# Editing a minibinder for the glycine cleavage system transcriptional repressor

The target is the glycine cleavage system transcriptional repressor: MDHLVLTVIAEDQPGLVERLAGCVATHGGNWLESRMARMAGQFAGIVRVDVPAEAHGGLIKALEALSAQGIRVQLAASGSEPGGRFTAIRLELVGNDRPGIVRDITRVLAELGVNLESLLTEVAPAPMSGELLFTAEALLAVPETLALEQLQARLETLADDLMVELNLRAED

The starting minibinder: MSLKEVMEELIAELRKIRGRDARKAVFFLKRWAKSKDKEEKRWAYNNFVLYAREFAKNNPKIKELFEEFLRLAQ

This is the structural model for those sequences.
Amino acid sequence: MDHLVLTVIAEDQPGLVERLAGCVATHGGNWLESRMARMAGQFAGIVRVDVPAEAHGGLIKALEALSAQGIRVQLAASGSEPGGRFTAIRLELVGNDRPGIVRDITRVLAELGVNLESLLTEVAPAPMSGELLFTAEALLAVPETLALEQLQARLETLADDLMVELNLRAED
Amino acid sequence: MSLKEVMEELIAELRKIRGRDARKAVFFLKRWAKSKDKEEKRWAYNNFVLYAREFAKNNPKIKELFEEFLRLAQ
Repeated sequence: MDHLVLTVIAEDQPGLVERLAGCVATHGGNWLESRMARMAGQFAGIVRVDVPAEAHGGLIKALEALSAQGIRVQLAASGSEPGGRFTAIRLELVGNDRPGIVRDITRVLAELGVNLESLLTEVAPAPMSGELLFTAEALLAVPETLALEQLQARLETLADDLMVELNLRAED
Repeated sequence: MSLKEVMEELIAELRKIRGRDARKAVFFLKRWAKSKDKEEKRWAYNNFVLYAREFAKNNPKIKELFEEFLRLAQ
């Protein structure tokens, strides 16, 4: 079995995932893991599949042919898994919306060597006032070499500077 | 318990709960406590009550603190 990582983007349409999954199944493959979402009229995501080695080339051709239906699929390079040990930490954050808030948060994480495994953000008006709130939920991969207390202290300083409420907790 | 003590305990209990609504509840309570603007205090209070009352339904400690907060903040 060959492992493939695919990215997909298309205008949102009925049967989009069915057509993609159909290509995988027709070639004897298996849909293993995916992260996909609709946003602003587009549907996009990342999918991990496996496929018999003898069917690999045929699957790629079939996926490329989906472009005629407006479904763009891009193959990511196969590779070994990265090394290192990490702790999964969930970050939750709320504050008034402002430009640069994602940049400020992610800069601190990058400086500490913390990877974002997933990030979900939203900007929406508060129900009782209409002011715009920014919310974020992130899954962090924190290197075991980083003391969790250092991460906490650094993010609390950021939270004070940005006037936001944040919380860290172990992923469970 | 003073209003300050009740708010501090409410914040501590809400921080134990996962999810955006618990974070919003704490955010608005802190805005209400810190603001000197009447309109801002009013909408911060209203938003806090909106989010916090749902946790009070299923969490006896939060219910007790929330009800005491409402009495003291009148």

All structures and binding outcomes here are computed predictions, and none has been measured.

## Helix 2 and the loop before it

Following F28V/R31K, how does the mutant's predicted binding compare with the starting design's?

Prediction: It binds comparably. In the binder's helix 2, F28 rests against the target's L133, while the smaller valine finds no steady partner. K31 keeps arginine's hydrogen bond to target N96 but lacks its salt bridge to E131. New contacts from binder F27 and W43 may offset these losses. The starting design remains the incumbent, meaning the best so far and the base for the next mutant.

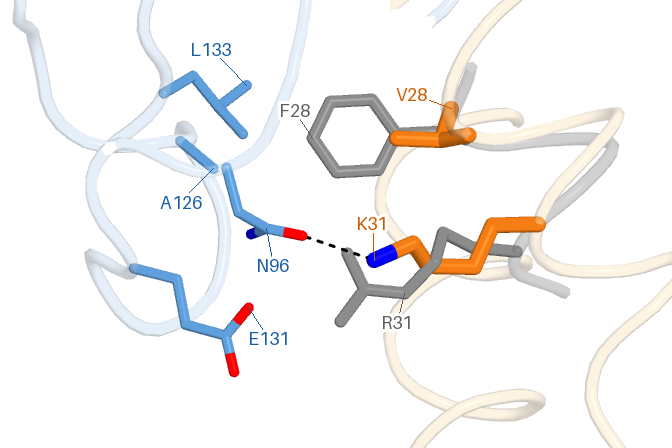
F28V/R31K beside target N96, E131 and L133, with old side chains gray, new ones orange and target residues blue. Here and below, any dashes link polar atoms that lie close in one sampled model; a bond that most other predictions lack is treated as absent in the text.

Claim: the R18P mutant is predicted to bind better than the incumbent. Agree or disagree?

Prediction: Agree, it binds better. The binder's loop residue R18 leans on target R169, bringing its positive charge close to both that arginine and target R90. Proline keeps the contact without the charge, which plausibly eases repulsion in this version of the binder. R18P is carried forward.

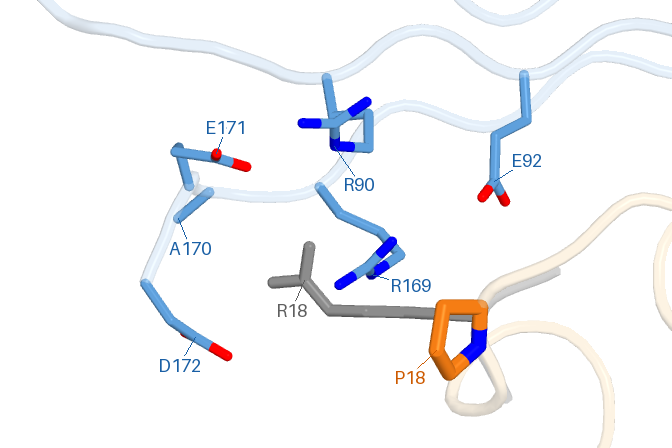
R18P near target R90, E92 and R169.

Does G19S/V26F sacrifice predicted binding strength?

Prediction: Yes, a great deal. In the incumbent, the backbone of loop residue G19 hydrogen-bonds to target E92, and V26 in helix 2 touches target E165. The mutant cannot be placed reliably on the target, so its contacts are unknown. Serine may disturb a loop shape that suits glycine, or phenylalanine may be too bulky. Neither edit is kept.

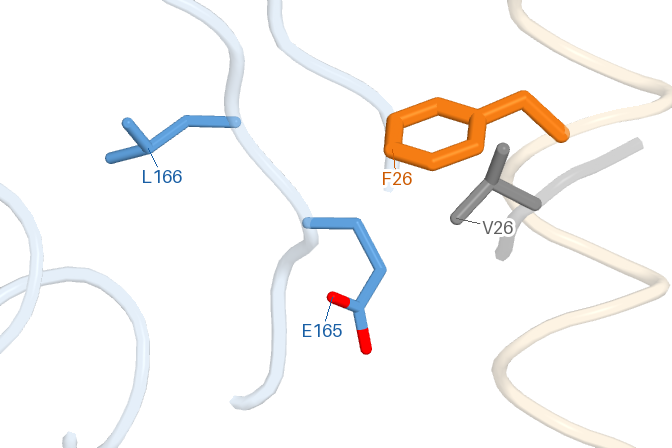
V26F beside target E165 and L166.

In what direction, if any, would R20L move modelled binding?

Prediction: Upward, by a wide margin. At the start of the binder's helix 2, R20 forms salt bridges with target E122 and E137 and a hydrogen bond with T135. Leucine gives these up but still lies against target T135 and E137. Exposed salt bridges often contribute little because water competes for the charges, so a compact hydrophobic group may do more by covering the nonpolar parts of these strand residues. R20L joins the incumbent.

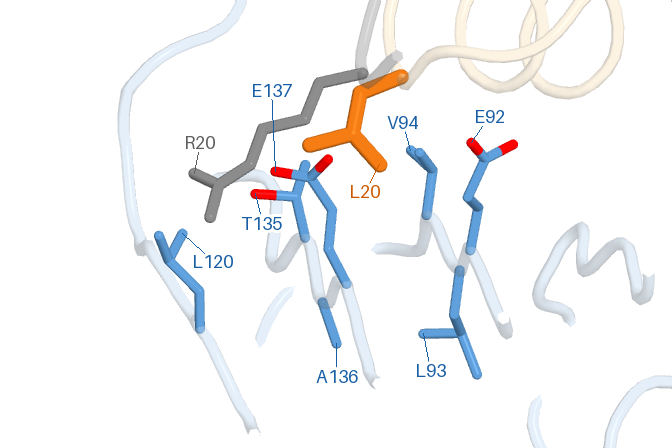
R20L among target E92, V94, T135 and E137.

## The two loops and their neighboring helices

After R31K/N47D, how does predicted binding compare with the incumbent's?

Prediction: The mutant binds better. Binder K31 preserves both the hydrogen bond to target N96 and the salt bridge to E131. In helix 3, binder D47 keeps asparagine's contacts with the target's loop residues M128 and S129 and adds a hydrogen bond to the S129 backbone. A carboxylate is a good partner for backbone NH groups, though binder K24 and F28 also gain contacts and neither edit is tested alone. Both are carried forward.

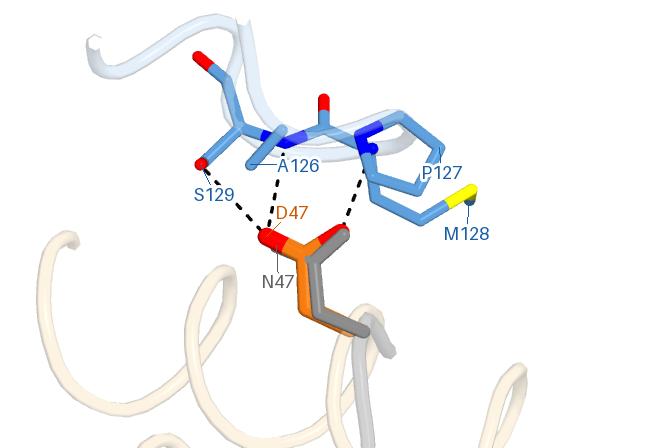
N47D beside target P127, M128 and S129.

Claim: the P18R mutant is a better binder than the incumbent in the predictions. Agree or disagree?

Prediction: Disagree; it's about equal. Arginine touches target R169, as proline does, and again sits near the like charge of target R90. The contacts do not explain why proline's earlier advantage has faded; it may depend on the surrounding sequence, which now lacks binder R20. The incumbent keeps P18.

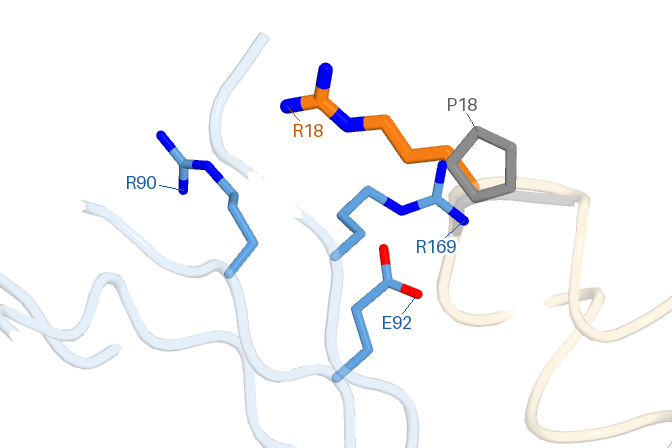
P18R near target R90, E92 and R169.

Does D47I/L50E give up any computed binding strength?

Prediction: Yes, strength is lost. Binder I47 touches target P127, but its side chain cannot make aspartate's hydrogen bonds to M128 and S129. Binder L50 covers target P127 and M128, whereas glutamate holds no lasting contact. Together the edits probably put the wrong chemistry at both spots, with hydrocarbon facing polar groups and charge facing nonpolar ones. The incumbent stands.

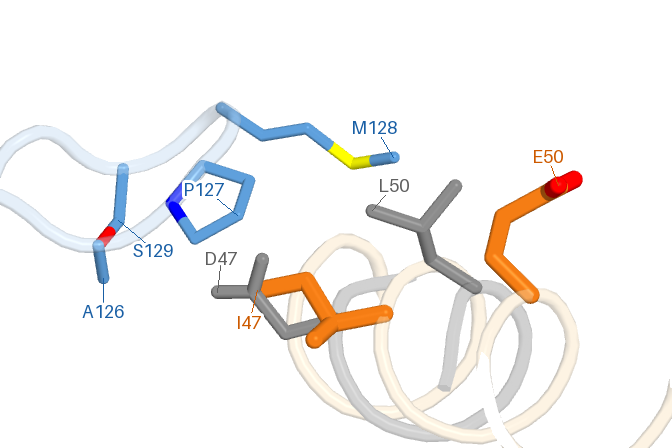
D47I/L50E alongside target A126, P127, M128 and S129.

Which way, if at all, would L20N/R23Q/K31R/D47V shift predicted binding?

Prediction: Steeply downward. Binder N20 puts a polar amide where leucine covered target T135 and E137, and binder Q23 loses arginine's salt bridge to target E92. Binder R31 still pairs with target E131 but misses N96, while binder V47 touches the target loop without hydrogen-bonding to it. Any of these could contribute, and all four edits are dropped.

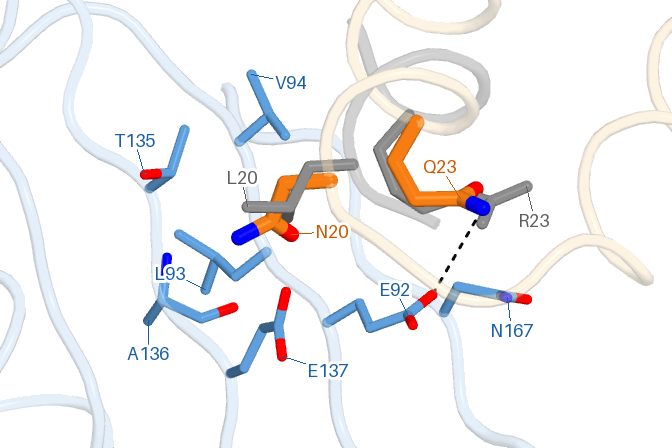
L20N/R23Q with target E92, V94, T135, E137 and N167.

## Helices 1 and 2 and the target's strands

With F27H, how does modelled binding compare with the incumbent's?

Prediction: The mutant binds worse. In the middle of helix 2, binder F27 lies across target V94, G95 and L133. The smaller, more polar histidine reaches V94 and G95 but not L133, and binder K31 loses its hydrogen bond to target N96. This patch appears to prefer a larger hydrophobic ring, and F27 stays.

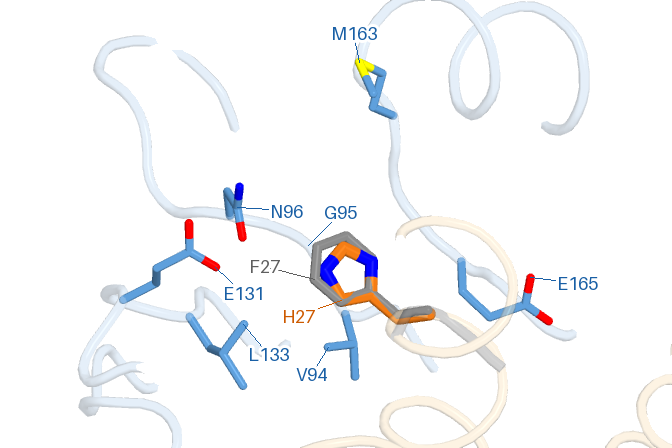
F27H near target V94, G95, N96 and L133.

Claim: the R15H/P18Y mutant is expected to bind better than the incumbent. Agree or disagree?

Prediction: Disagree; it binds far worse. From helix 1, binder R15 forms a salt bridge with target E165, which the shorter, mostly neutral histidine only grazes. Binder Y18 rests on target R169 as proline does. The missing salt bridge is the more visible suspect, but a bulky tyrosine in the loop could also matter. Neither edit is kept.

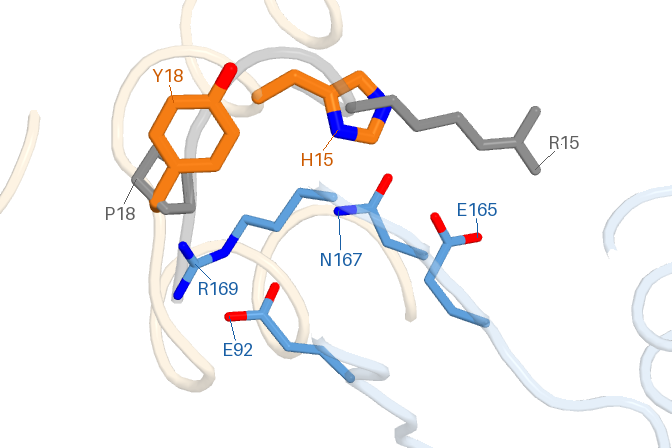
R15H/P18Y with target E92, E165, N167 and R169.

Does R23Y come at a cost in predicted binding strength?

Prediction: Yes, a heavy one. In helix 2, binder R23 stretches over target E92, V94 and N167, forming a salt bridge with E92. Tyrosine hydrogen-bonds to E92 and N167 but loses the charge pairing and the V94 contact. Neutral hydrogen bonds seem a poor substitute for arginine's long stem and positive tip. The incumbent retains R23.

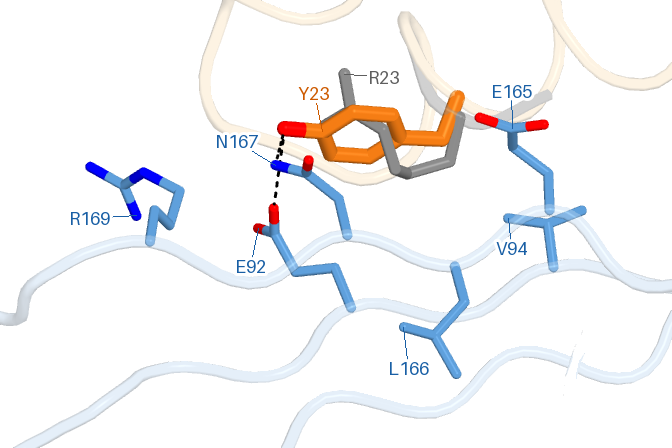
R23Y among target E92, V94 and N167.

In what direction, if any, would I11V move computed binding?

Prediction: Neither way; it stays about level. Binder I11 in helix 1 has no consistent contact with the target, and neither does valine, so trimming one carbon here probably leaves the interface undisturbed. The incumbent is unchanged.

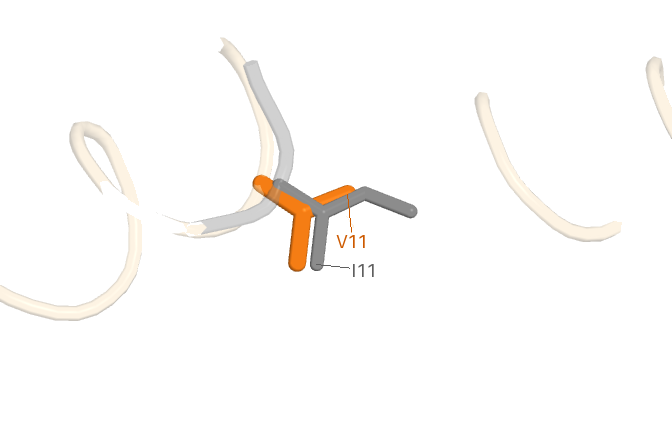
I11V, with no target residue near enough to draw.

Following R23H/K24M, how does the mutant's predicted binding stand against the incumbent's?

Prediction: It binds worse. Binder H23 replaces the salt bridge to target E92 with a hydrogen bond and no longer reaches V94. Next door, binder M24 keeps lysine's contacts with target V94 and L133 and adds T135, while binder F27 slips off L133. The resemblance to R23Y suggests that losing arginine matters, though methionine's own effect is unknown. Both edits are set aside.

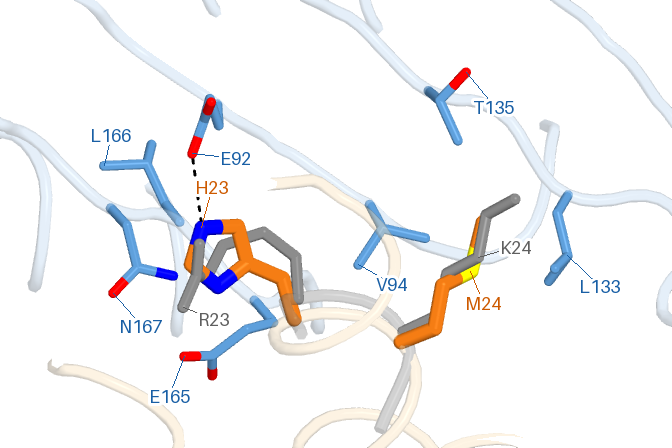
R23H/K24M beside target E92, V94, L133, T135 and N167.

## Helix 3 and the face of helix 2

Claim: P18R/W43K/D47N/L50F improves on the incumbent's predicted binding. Agree or disagree?

Prediction: Agree, the mutant binds better. In the binder's helix 3, F50 sets a broader surface than leucine against target P127 and M128, and K43 keeps tryptophan's contact with target S129 but not M128. Binder N47 gives up the bond to the target's S129 backbone, and binder R18 brings its charge back beside target R169. Better packing by phenylalanine is plausible, but no mutant isolates it. All four edits pass into the new incumbent.

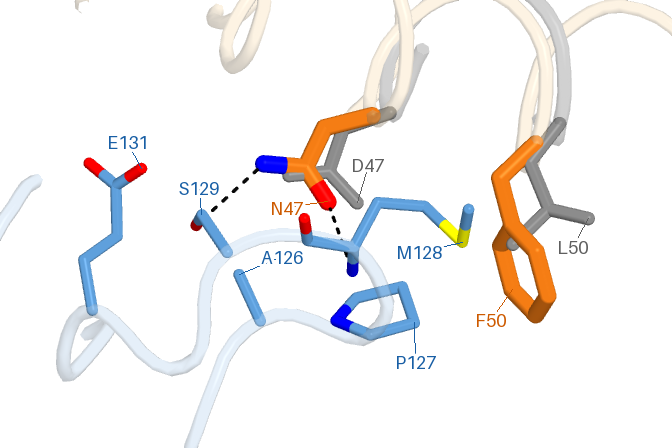
D47N/L50F beside target P127, M128 and S129.

Does K30I sacrifice modelled binding strength?

Prediction: No, strength is roughly preserved. Binder K30 in helix 2 forms a salt bridge with target E165, which isoleucine hardly reaches. The bridge looks dispensable, perhaps because binder R15 already pairs with that glutamate and binder F27 now touches it too. The incumbent keeps K30.

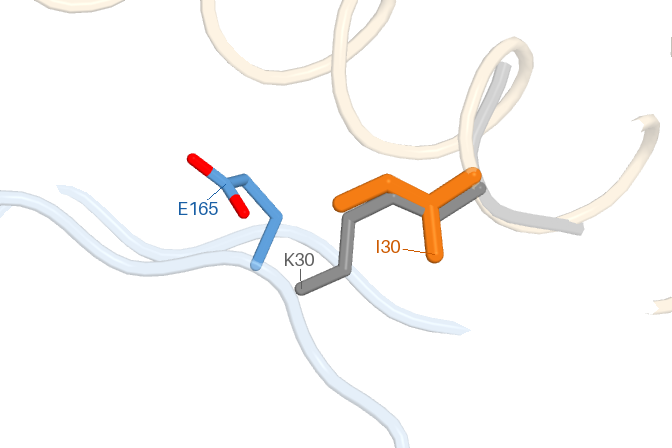
K30I next to target E165.

Where, if anywhere, would K24F/F27V/F28L/N47Y take predicted binding?

Prediction: Far downward. In the incumbent, K24, F27 and F28 together cover the target's strands around V94 and L133, while N47 hydrogen-bonds to the target loop. No trustworthy bound arrangement emerges for the mutant. Shrinking two rings while adding two elsewhere may spoil the fit, but the damage cannot be assigned to one edit. None is kept.

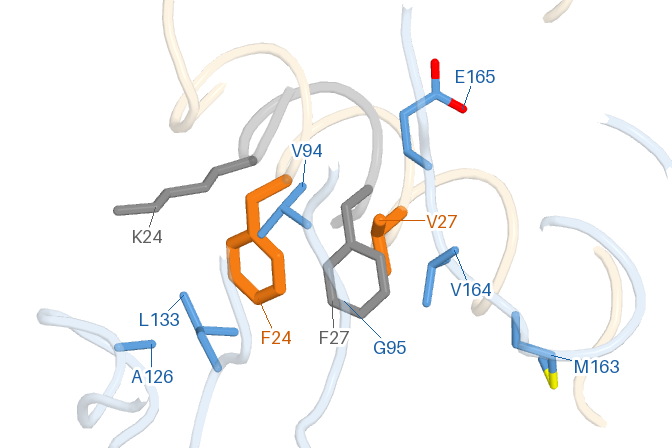
K24F/F27V with target V94, G95 and L133.

After K30R, how does expected binding compare with the incumbent's?

Prediction: It is comparable. Arginine makes the same salt bridge to target E165 as the binder's lysine. Taken with K30I, this suggests a tolerant position, and the incumbent stays as it is.

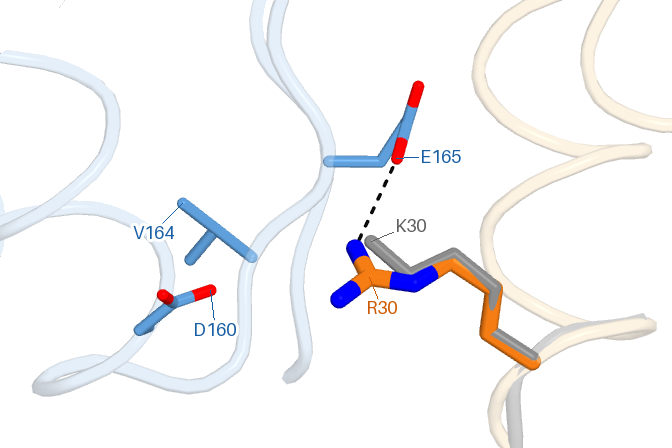
K30R near target D160, V164 and E165.

Claim: the R23E/F27Y/K30M/K31Q mutant is predicted to be a better binder than the incumbent. Agree or disagree?

Prediction: Disagree; it binds worse. Binder E23 places a negative charge near target E92 and E165, turning attraction into likely repulsion. Binder M30 touches target E165 without a salt bridge, and binder Q31 loses lysine's links to target N96 and E131. Binder Y27 keeps much of phenylalanine's packing and adds hydrogen bonding to target N96, apparently too little to compensate. The incumbent holds.

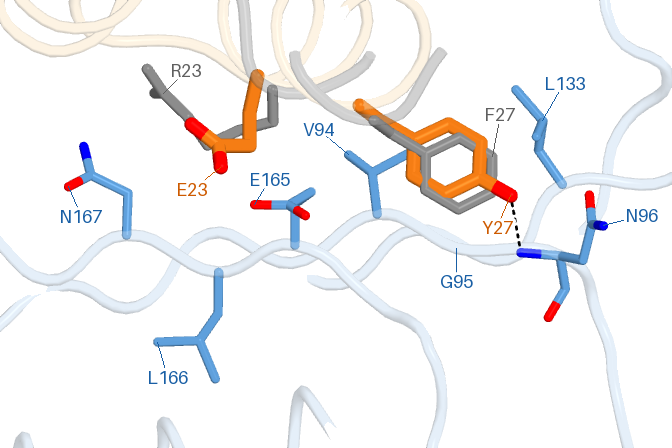
R23E/F27Y among target V94, N96, L133 and E165.

## The whole interface

The best design overall is the incumbent produced by P18R/W43K/D47N/L50F: MSLKEVMEELIAELRKIRGLDARKAVFFLKKWAKSKDKEEKRKAYNNFVFYAREFAKNNPKIKELFEEFLRLAQ

It is predicted to bind far better than the starting design, with a confidently modelled interface. Because binder positions 18 and 47 have returned to their original residues, its net edits are R20L/R31K/W43K/L50F.

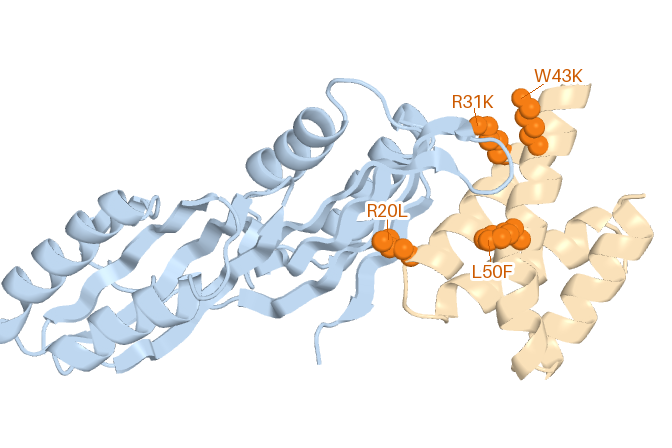
The final complex, with the target pale blue, the binder pale orange and side chains that differ from the start as orange spheres.

The predictions favor a binder whose helix 2 lays hydrophobic side chains across the target's strands. Single edits make the clearest case: leucine at binder position 20 over target T135 and E137, phenylalanine at 27 over target V94, G95 and L133, and between them arginine at 23, paired with target E92.

Combined edits give more tentative support to arginine at binder position 15 for target E165, glycine at 19 in the loop, and lysine at 31 for target N96 and E131. Against the target's P127–S129 loop, they favor asparagine or aspartate at binder position 47 for hydrogen bonding, and leucine or phenylalanine at 50 for packing. Binder positions 11 and 30 tolerate the single edits tried, and the preference at 18 depends on context.

On the binder, the predictions argue against replacing R23, putting polar side chains at 20 or shrinking the ring at 27. With less certainty, they also disfavor extra bulk at 26, a hydrophobic residue at 47 and a negative charge at 50.